The binder covered a surface of the target, a PadR N-terminal domain-containing transcription regulator from Alphaproteobacteria, made up of helices, neighbouring strands and loops. The binder was an 89-residue minibinder that presented its second and third helices to this surface. All structures and binding effects described here came from computation, and none was measured.

Target sequence: MEPNLVQFKKGVLELCVLALLSRTDSYGYDIASRLSDAIDMGEGTIYPLMRRMQKDGLVSTYFVESSSGPPRKYYTLTETGRRSLEAQRTAWVTFTQAVSTILAPVAKGDTPPHAKDRTGTRNAAATTTDTTGHSPLTVQKPFRNTQP

Starting binder sequence: QSLPEVEEALEELYENAGKLDKEEIIKKIAKIFFAFAKEHGLSESEKDRAYSELERFIDEYEESDDDDIKKSTSILVEKFKELIERVLQ

Here is the predicted structure of the unmutated complex.
């Protein structure tokens, strides 16, 4: 796993656990397995996180009896945890949209047509005349080409 | 991890216990368990049962007195070894 990816994953682990528990109560191995499967995060990192989330009041626990072994500890989302999920999900969406905008490559087709081809037509509609029959078909200026 | 590799990892963990906090020790114990389970091809039901016992041992360890982490870690390591031995039987 890339070291930079590990840092990104650590920043969203609580959000991921909140989301999993919002769908159904679950136990530690199930949570750890789901996170390992979904984002390839080491299962051992979940235990300190669950303890912290319980101390922060985001989750609570209860035991379910088992006929074949010790009782199983389940985690359930508290009302505080549900509010935190909504806040964190909104913050994550806003943050990732902003980052994605900054990281977006410059689109090839957005370059200025300072000497751009004019193919759009189209006989369609576009294009340009330049080479040939464009425009009215189209054009005008086209568009852009404008082209189109 | 093979059983001798598990025992070596546990020994190293205990020797360093005075330099680690409980969260770090718990994280390492869990990593050793999952590596062992993968190496020995445990079924999902076998992993689930063993994990439930490990979680109980971790809960007891977390609740132990912070002033004697080496003693508490020794108890956790011993219970973990016993769990691994049962799984291999």
């Amino acid at each position: 796993m890339e070291p930079n990816l590990v840092q990104f994953k650590k920043g969203v682990l609580e959000l991921c656990v909140l989301a999993l528990l919002s769908r159904t109560d679950s136990y530690g191995y199930d949570i750890a397995s789901r996170l390992s499967d979904a984002i390839d995060m080491g299962e051992g990192t979940i235990y300190p996180l669950m303890r912290r989330m319980q101390k922060d009041g985001l989750v609570s626990t209860y035991f379910v009896e088992s006929s074949s072994g010790p009782p199983r500890k389940y985690y359930t989302l508290t009302e505080t945890g549900r509010r935190s999920l909504e806040a964190q999900r909104t913050a994550w969406v806003t943050f990732t949209q902003a980052v994605s905008t900054i990281l977006a490559p410059v689109a090839k087709g957005d370059t200025p047509p300072h000497a751009k081809d004019r193919t759009g037509t189209r006989n369609a509609a576009a294009t340009t005349t330049d080479t040939t029959g464009h425009s009215p078909l189209t054009v005008q200026k086209p568009f852009r080409n404008t082209q189109p | 991890q093979s059983l001798p590799e598990v025992e070596e990892a546990l020994e190293e963990l205990y020797e360093n216990a005075g330099k680690l906090d409980k969260e770090e020790i718990i994280k390492k114990i869990a990593k050793i368990f999952f590596a062992f389970a993968k190496e020995h091809g445990l079924s999902e039901s076998e992993k689930d049962r063993a994990y439930s016992e490990l979680e109980r041992f971790i809960d007891e360890y977390e609740e132990s007195d912070d002033d004697d982490i080496k003693k508490s870690t020794s108890i956790l390591v011993e219970k973990f070894k016993e769990l691994i031995e049962r799984v291999l039987q």

At the outset, binder Ala30, Phe34, Lys47 and Tyr51 rested against a patch that included target Tyr29 and Tyr47. Binder Asp48, Asp59 and Glu62 formed salt bridges with target Arg72, Arg51 and Lys73, and Lys55, respectively. Each trial applied swaps to the binder that ranked best at the time, called the reference, and was compared with it.

## Trial 1

Glu55→Thr lowered predicted affinity. Binder Glu55, on helix 3, had only grazed target Gly28, Tyr47, Lys73 and Tyr75, yet the variant could not be placed reliably. Threonine is short, uncharged and less suited to helices, and may have lost a favourable attraction to target Lys73.

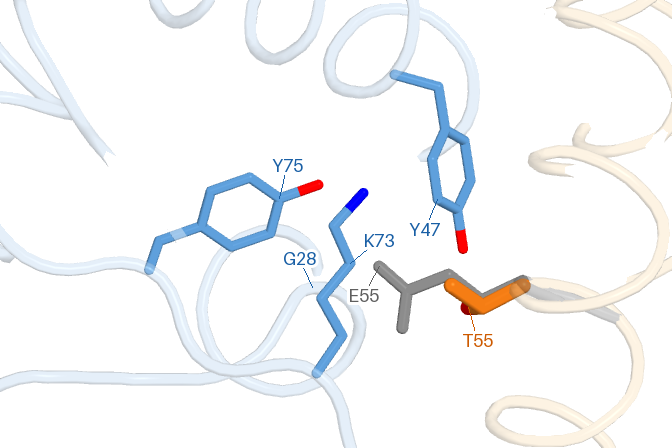
Glu55→Thr, overlaid on the earlier pose near target Gly28, Tyr47, Lys73 and Tyr75, with the old side chain gray, the new one orange and target residues blue. The close-ups each come from a single predicted structure, whose polar contacts are dashed; some don't hold up in repeat predictions, and the text doesn't count them.

## Trial 2

Phe34→Tyr/Glu62→Lys ranked worse. Binder Phe34, on helix 2, had lain against target Tyr29 and Glu43, and binder Glu62 had paired with target Lys55. The variant's pose was uncertain. Either the added hydroxyl or a positive charge facing a lysine could have been responsible.

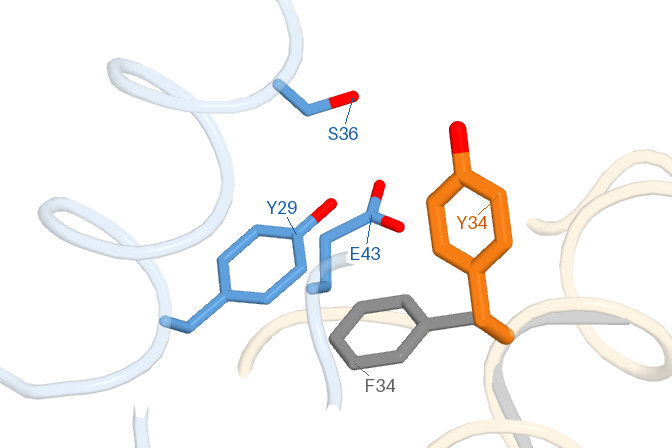
Phe34→Tyr, overlaid on the earlier pose near target Tyr29, Ser36 and Glu43.

## Trial 3

Asp48→Glu/Glu55→Asn was predicted to destabilize the complex, and no dependable pose emerged. The first swap kept the charge that had engaged target Arg72. The second, like threonine before it, removed the acid beside target Lys73, making it the likelier cause, though it was not tested alone.

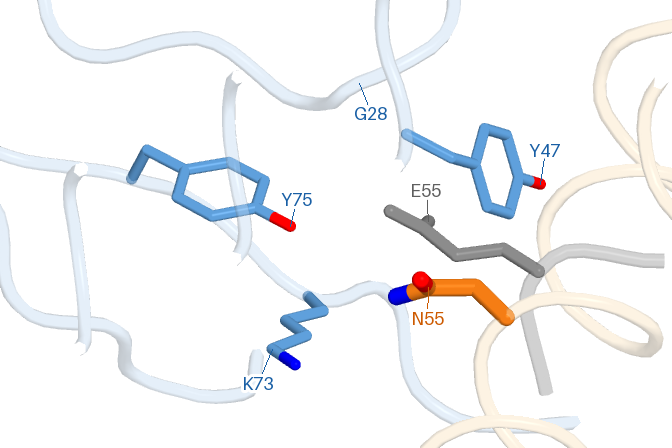
Glu55→Asn with target Gly28, Tyr47, Lys73 and Tyr75.

## Trial 4

With Asp48→Tyr/Asp59→Phe, predicted affinity fell. These helix 3 aspartates had formed salt bridges with target Arg72, Arg51 and Lys73, which neutral aromatic rings cannot do. That loss plausibly mattered, but the binding geometry was too uncertain to show what the rings did instead.

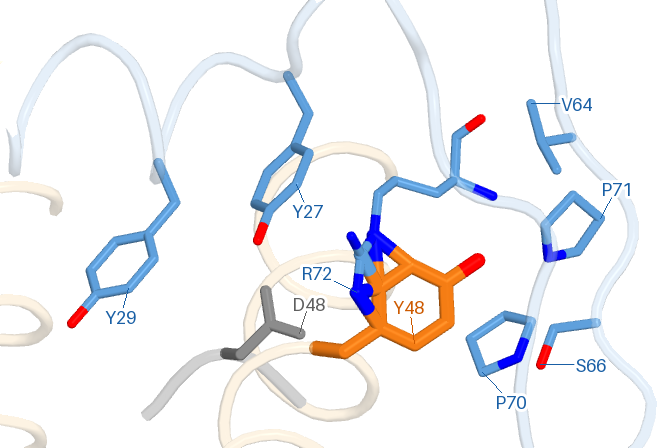
Asp48→Tyr with target residues including Tyr27, Tyr29, Pro70 and Arg72.

## Trial 5

Lys27→Glu/Asp48→Glu improved the modelled interface and became the reference. Binder Lys27, on helix 2, had made no consistent contact, whereas Glu27 settled against target Thr45 and Pro48. Binder Glu48, one methylene longer than aspartate, kept the salt bridge to target Arg72 and also reached target Tyr27 and Tyr29. Binder Glu62 gained contact with target Arg51. Extra reach and a more negative charge probably suited this basic surface, although the two contributions could not be separated.

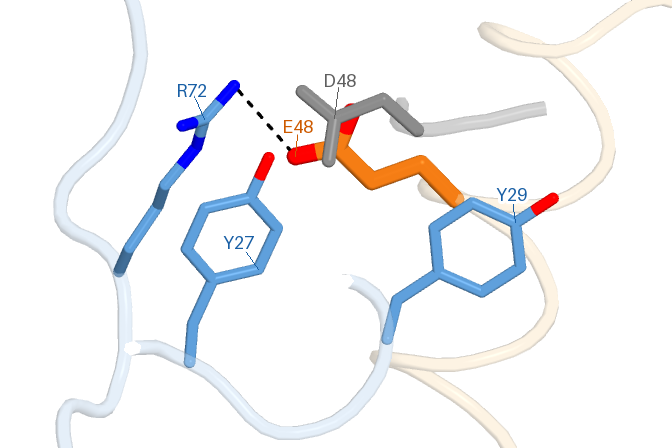
Asp48→Glu with target Tyr27, Tyr29 and Arg72.

## Trial 6

Glu23→Gln/Glu48→Ser ranked worse. On helix 2, binder Gln23 lost the salt bridge to target Arg52 and only brushed target Pro48. Binder Ser48 offered target Arg72 a hydrogen bond in place of a salt bridge and no longer reached the two tyrosines. Binder Glu62 also left target Arg51. Neutral polar groups appeared to be poor substitutes for this pair of acids.

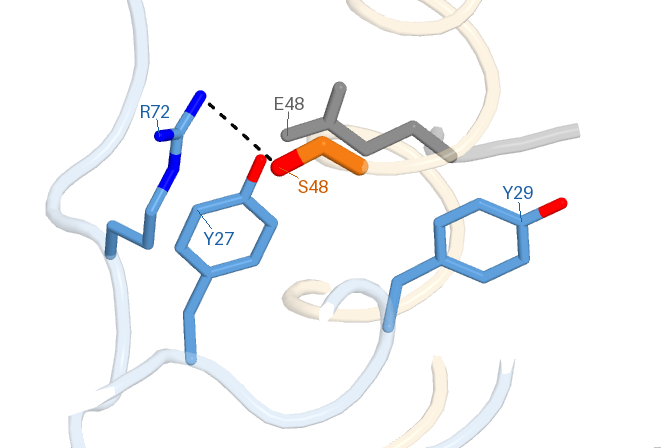
Glu48→Ser with target Tyr27, Tyr29 and Arg72.

## Trial 7

The modelled interface deteriorated with Phe34→Arg. In the reference, the phenyl ring had rested on target Glu43 and Tyr47. The arginine touched target Gly42 and Glu43, but formed no salt bridge and lost Tyr47. Binder Glu48 gained a hydrogen bond to target Tyr27, while binder Tyr51 drew away from target Gly28. Packing against Tyr47 seemed more useful here than a positive charge.

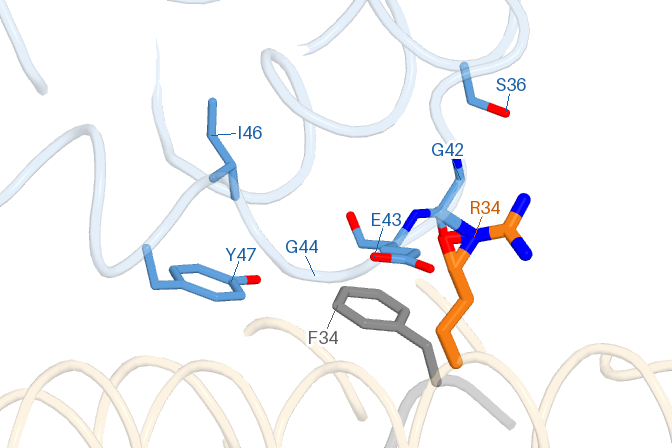
Phe34→Arg with target residues including Gly42, Glu43, Gly44 and Tyr47.

## Trial 8

Predicted affinity fell with Glu55→Met/Ile58→His. Binder Met55 kept contact with target Tyr47 and Lys73 and made a backbone hydrogen bond with Tyr47, but lost the glutamate's hydrogen bond to target Tyr75. Binder His58, a helical turn away, retained the isoleucine's packing on Tyr47 and added hydrogen bonds with target Tyr47 and Arg51, the latter involving backbone. Binder Glu62 lost Arg51. The new contacts may not have compensated for losing an acid and an aliphatic side chain.

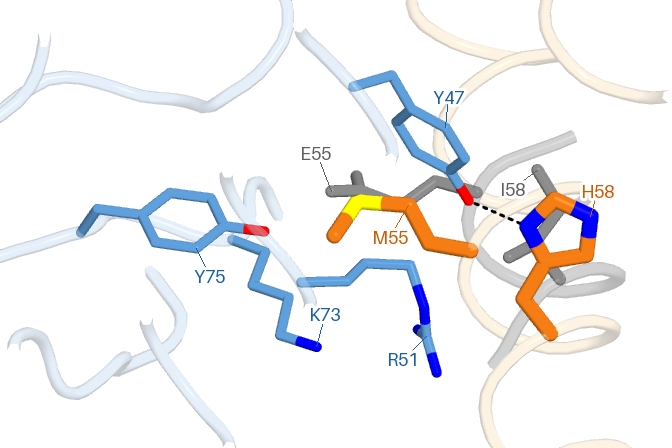
Glu55→Met/Ile58→His with target Tyr47, Arg51, Lys73 and Tyr75.

## Trial 9

Ile26→Tyr/Tyr51→Phe left predicted affinity about the same, and the reference was kept. Binder Tyr26 lay on target Pro48 and Arg51, whereas the isoleucine had touched target Tyr47. Binder Phe51 kept its packing on Tyr47 but lost the tyrosine's hydrogen bonds and its contacts with target Gly28 and Tyr29.

The surroundings shifted too. Binder Ala30 moved from target Tyr47 to Pro48, binder Glu44 and Lys47 left target Tyr29, and that lysine paired with target Glu43. Binder Lys31 approached the like-charged target Lys10. Gains and losses apparently balanced.

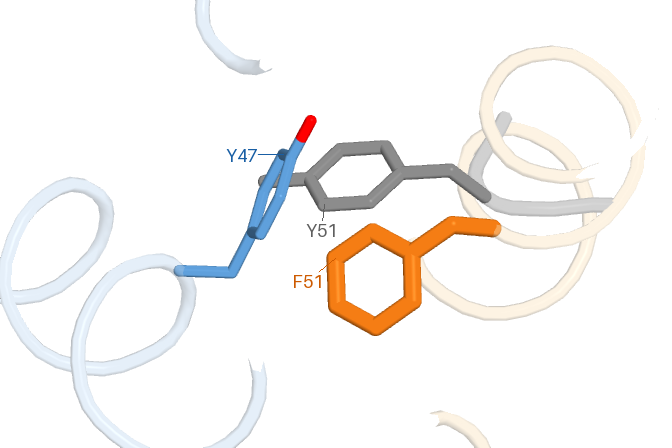
Tyr51→Phe beside target Tyr47, with the old binder overlaid on the new pose.

## Trial 10

Ala30→Arg ranked far worse. The binder's small methyl group, on helix 2, had sat against target Gly44 and Tyr47. A long, charged side chain probably could not fit where the helices approached so closely, although no trustworthy pose was available to confirm a clash.

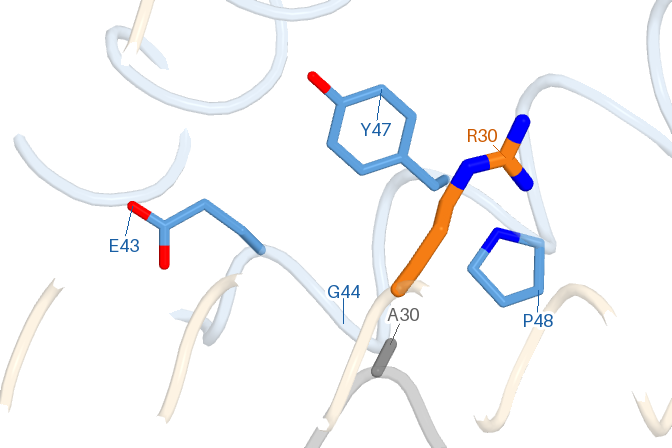
Ala30→Arg with target Glu43, Gly44, Tyr47 and Pro48.

## Trial 11

Glu23→Arg was predicted to destabilize the complex. Contact with target Pro48 survived, but the salt bridge to target Arg52 gave way to two positive charges close together. Repulsion was the likely cost, and a new hydrogen bond from binder Glu48 to target Tyr27 did not offset it.

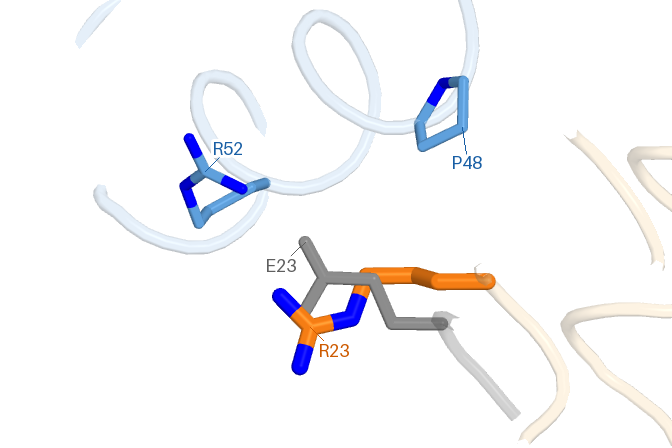
Glu23→Arg with target Pro48 and Arg52.

## Trial 12

Glu46→Lys made essentially no difference to the ranking and was not retained. Neither side chain at this helix 3 position engaged the target consistently. Binder Ser52 gained a hydrogen bond to target Tyr27, and binder Glu62 lost contact with target Arg51. The charge reversal was presumably tolerated because it lay outside the interface.

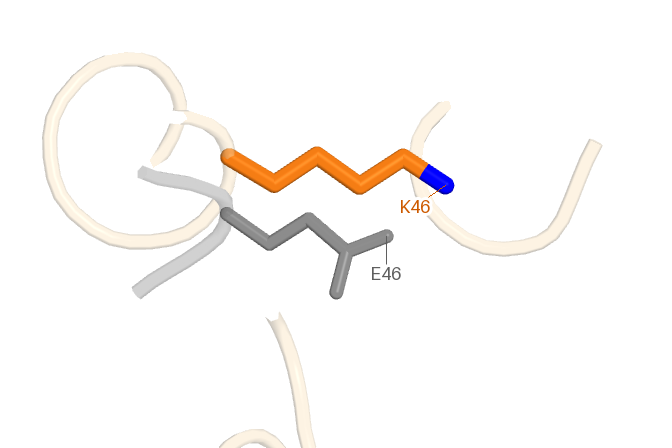
Glu46→Lys, with no target residue near enough to be drawn.

## Trial 13

Glu27→Arg reduced predicted affinity. The glutamate had packed against target Thr45 and Pro48, while the arginine merely skimmed target Gly44 and Pro48. Together with the loose contact of the original lysine, this suggested that a positive charge sat poorly here, perhaps because target Arg52 was nearby.

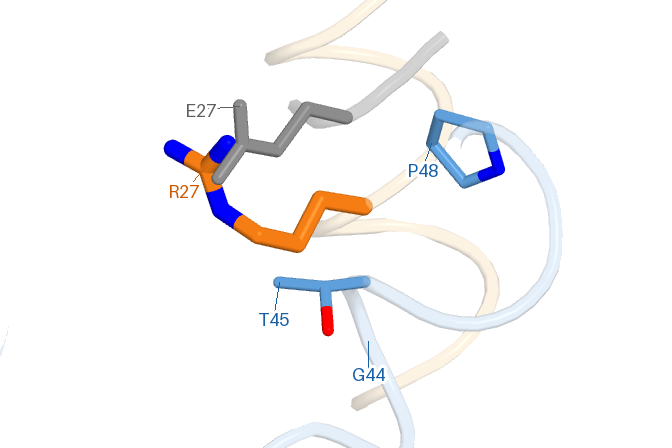
Glu27→Arg with target Gly44, Thr45 and Pro48.

## Trial 14

Phe34→Leu/Glu62→Gln ranked worse and left the binder's placement unresolved. Leucine offered a smaller, nonaromatic surface for target Glu43 and Tyr47. Glutamine could not sustain the salt bridge to target Lys55 that binder Glu62 had made while touching target Arg51. Either change could have accounted for the result.

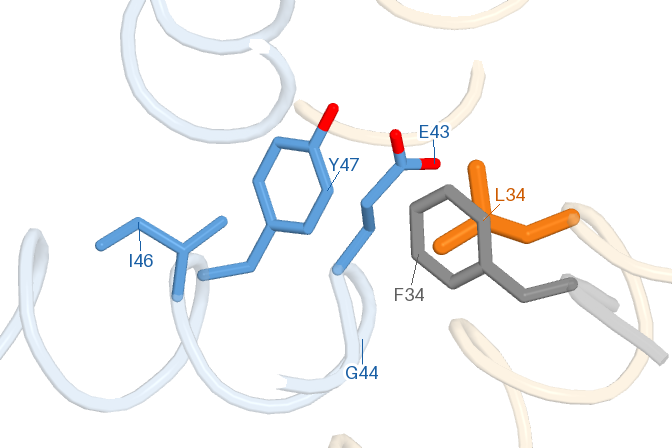
Phe34→Leu with target Glu43, Gly44, Ile46 and Tyr47.

## Trial 15

Predicted affinity dropped sharply with Glu27→Tyr/Glu55→Ser, and the pose was unreliable. A bulky ring replaced the acid beside target Thr45 and Pro48, while serine was probably too short to preserve the contacts with target Tyr47, Lys73 and Tyr75. The damage could not be assigned to one swap, but every variant lacking binder Glu55 had ranked worse.

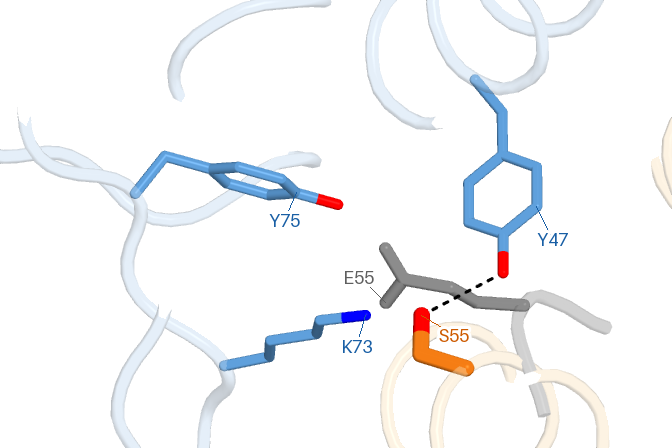
Glu55→Ser with target Tyr47, Lys73 and Tyr75.

## Trial 16

Ala37→Lys/Ile58→Leu ranked far better and became the reference. Binder Ala37, on helix 2, had made no lasting contact, but the longer lysine reached target Tyr29, where its methylene groups could lie against the ring. Binder Leu58 packed on target Tyr47 as isoleucine had, and may have fitted better or favoured the helix. These modest contact changes did not fully explain so large a gain, and neither swap was tested alone.

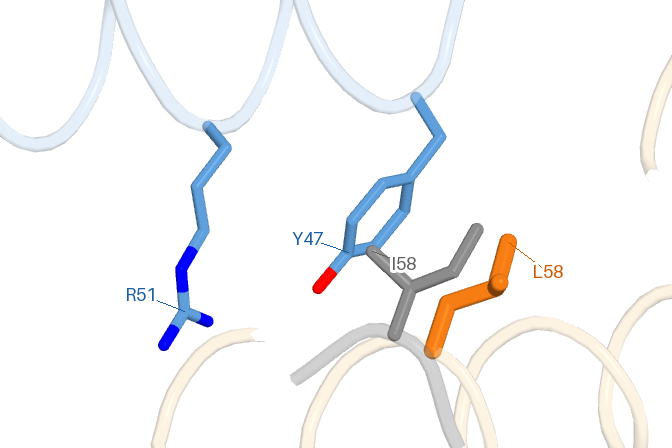
Ile58→Leu with target Tyr47 and Arg51.

## Trial 17

Arg49→Trp was predicted to stabilize the complex and was carried forward as the reference. The arginine, on helix 3, had hydrogen-bonded to the backbone of target Ser68. The tryptophan instead packed against target Pro70 in the same loop, and binder Glu55 gained a salt bridge with target Arg51. Aromatic rings pair well with proline, which plausibly outweighed the lost hydrogen bond.

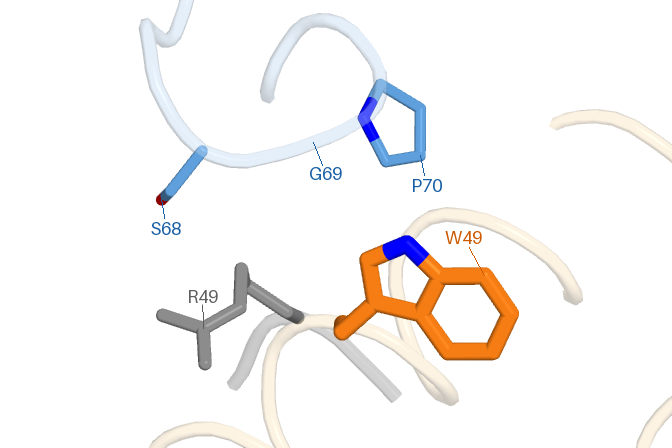
Arg49→Trp with target Ser68, Gly69 and Pro70.

## Trial 18

With Glu23→Trp/Asp59→Met, the modelled interface deteriorated greatly. Binder Trp23 touched target Arg51 but gave up the salt bridge to target Arg52. Binder Met59 scarcely reached target Lys73 and lost the aspartate's salt bridges to it and to Arg51. Binder Glu62 gained packing on Arg51, and binder Glu48 moved away from the like-charged target Asp30, but binder Ala30 and Lys31 lost target Tyr47 and Gly44, respectively. Hydrophobic bulk seemed unable to replace the charge pairing.

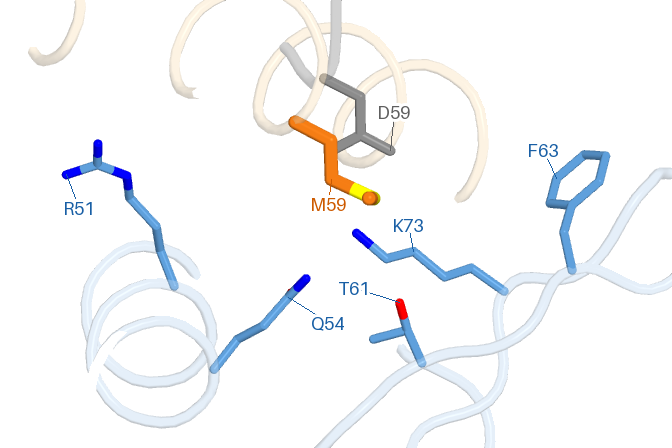
Asp59→Met with target residues including Arg51, Phe63 and Lys73.

## The best design and the target's preferences

The best design came from trial 17 and carried Lys27→Glu/Ala37→Lys/Asp48→Glu/Arg49→Trp/Ile58→Leu. It ranked far better than the start, and its interface was predicted with confidence.

Final binder sequence: QSLPEVEEALEELYENAGKLDKEEIIEKIAKIFFAFKKEHGLSESEKEWAYSELERFLDEYEESDDDDIKKSTSILVEKFKELIERVLQ

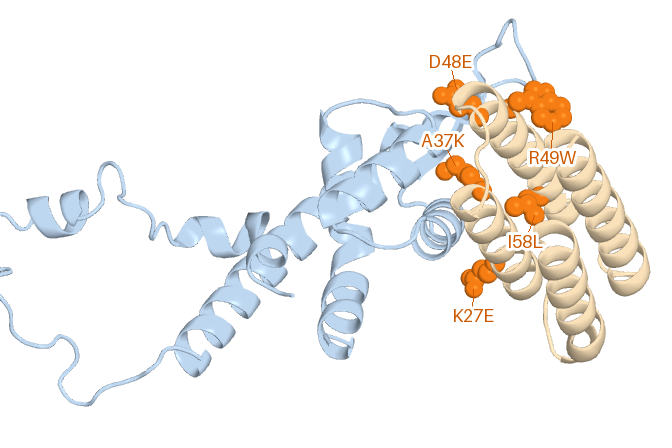
The final complex, with the target pale blue, the binder pale orange and side chains that differ from the start as orange spheres.

The predictions favoured close packing around target Tyr47, supplied by a small residue at binder position 30, phenylalanine at 34, an aromatic ring at 51 and an aliphatic side chain at 58. Beyond this centre, they favoured tryptophan at binder position 49 against target Pro70 and, as part of a double swap, lysine at 37, which in the final model lay on target Tyr29 and paired with target Glu43.

They also favoured acids facing the target's basic residues. In the final model, binder Glu23 and Glu27 paired with target Arg52, and binder Glu48 with target Arg72. Binder Glu55 and Asp59 engaged target Arg51 and Lys73, with Glu55 also hydrogen-bonding to target Tyr47 and Tyr75, and binder Glu62 paired with target Arg51. Evidence for positions 48, 59 and 62 came only from double swaps.

The changes to avoid, on these predictions, were neutralizing or reversing the interface acids, trading them for hydrophobic bulk, and placing arginine at binder position 30 or 34.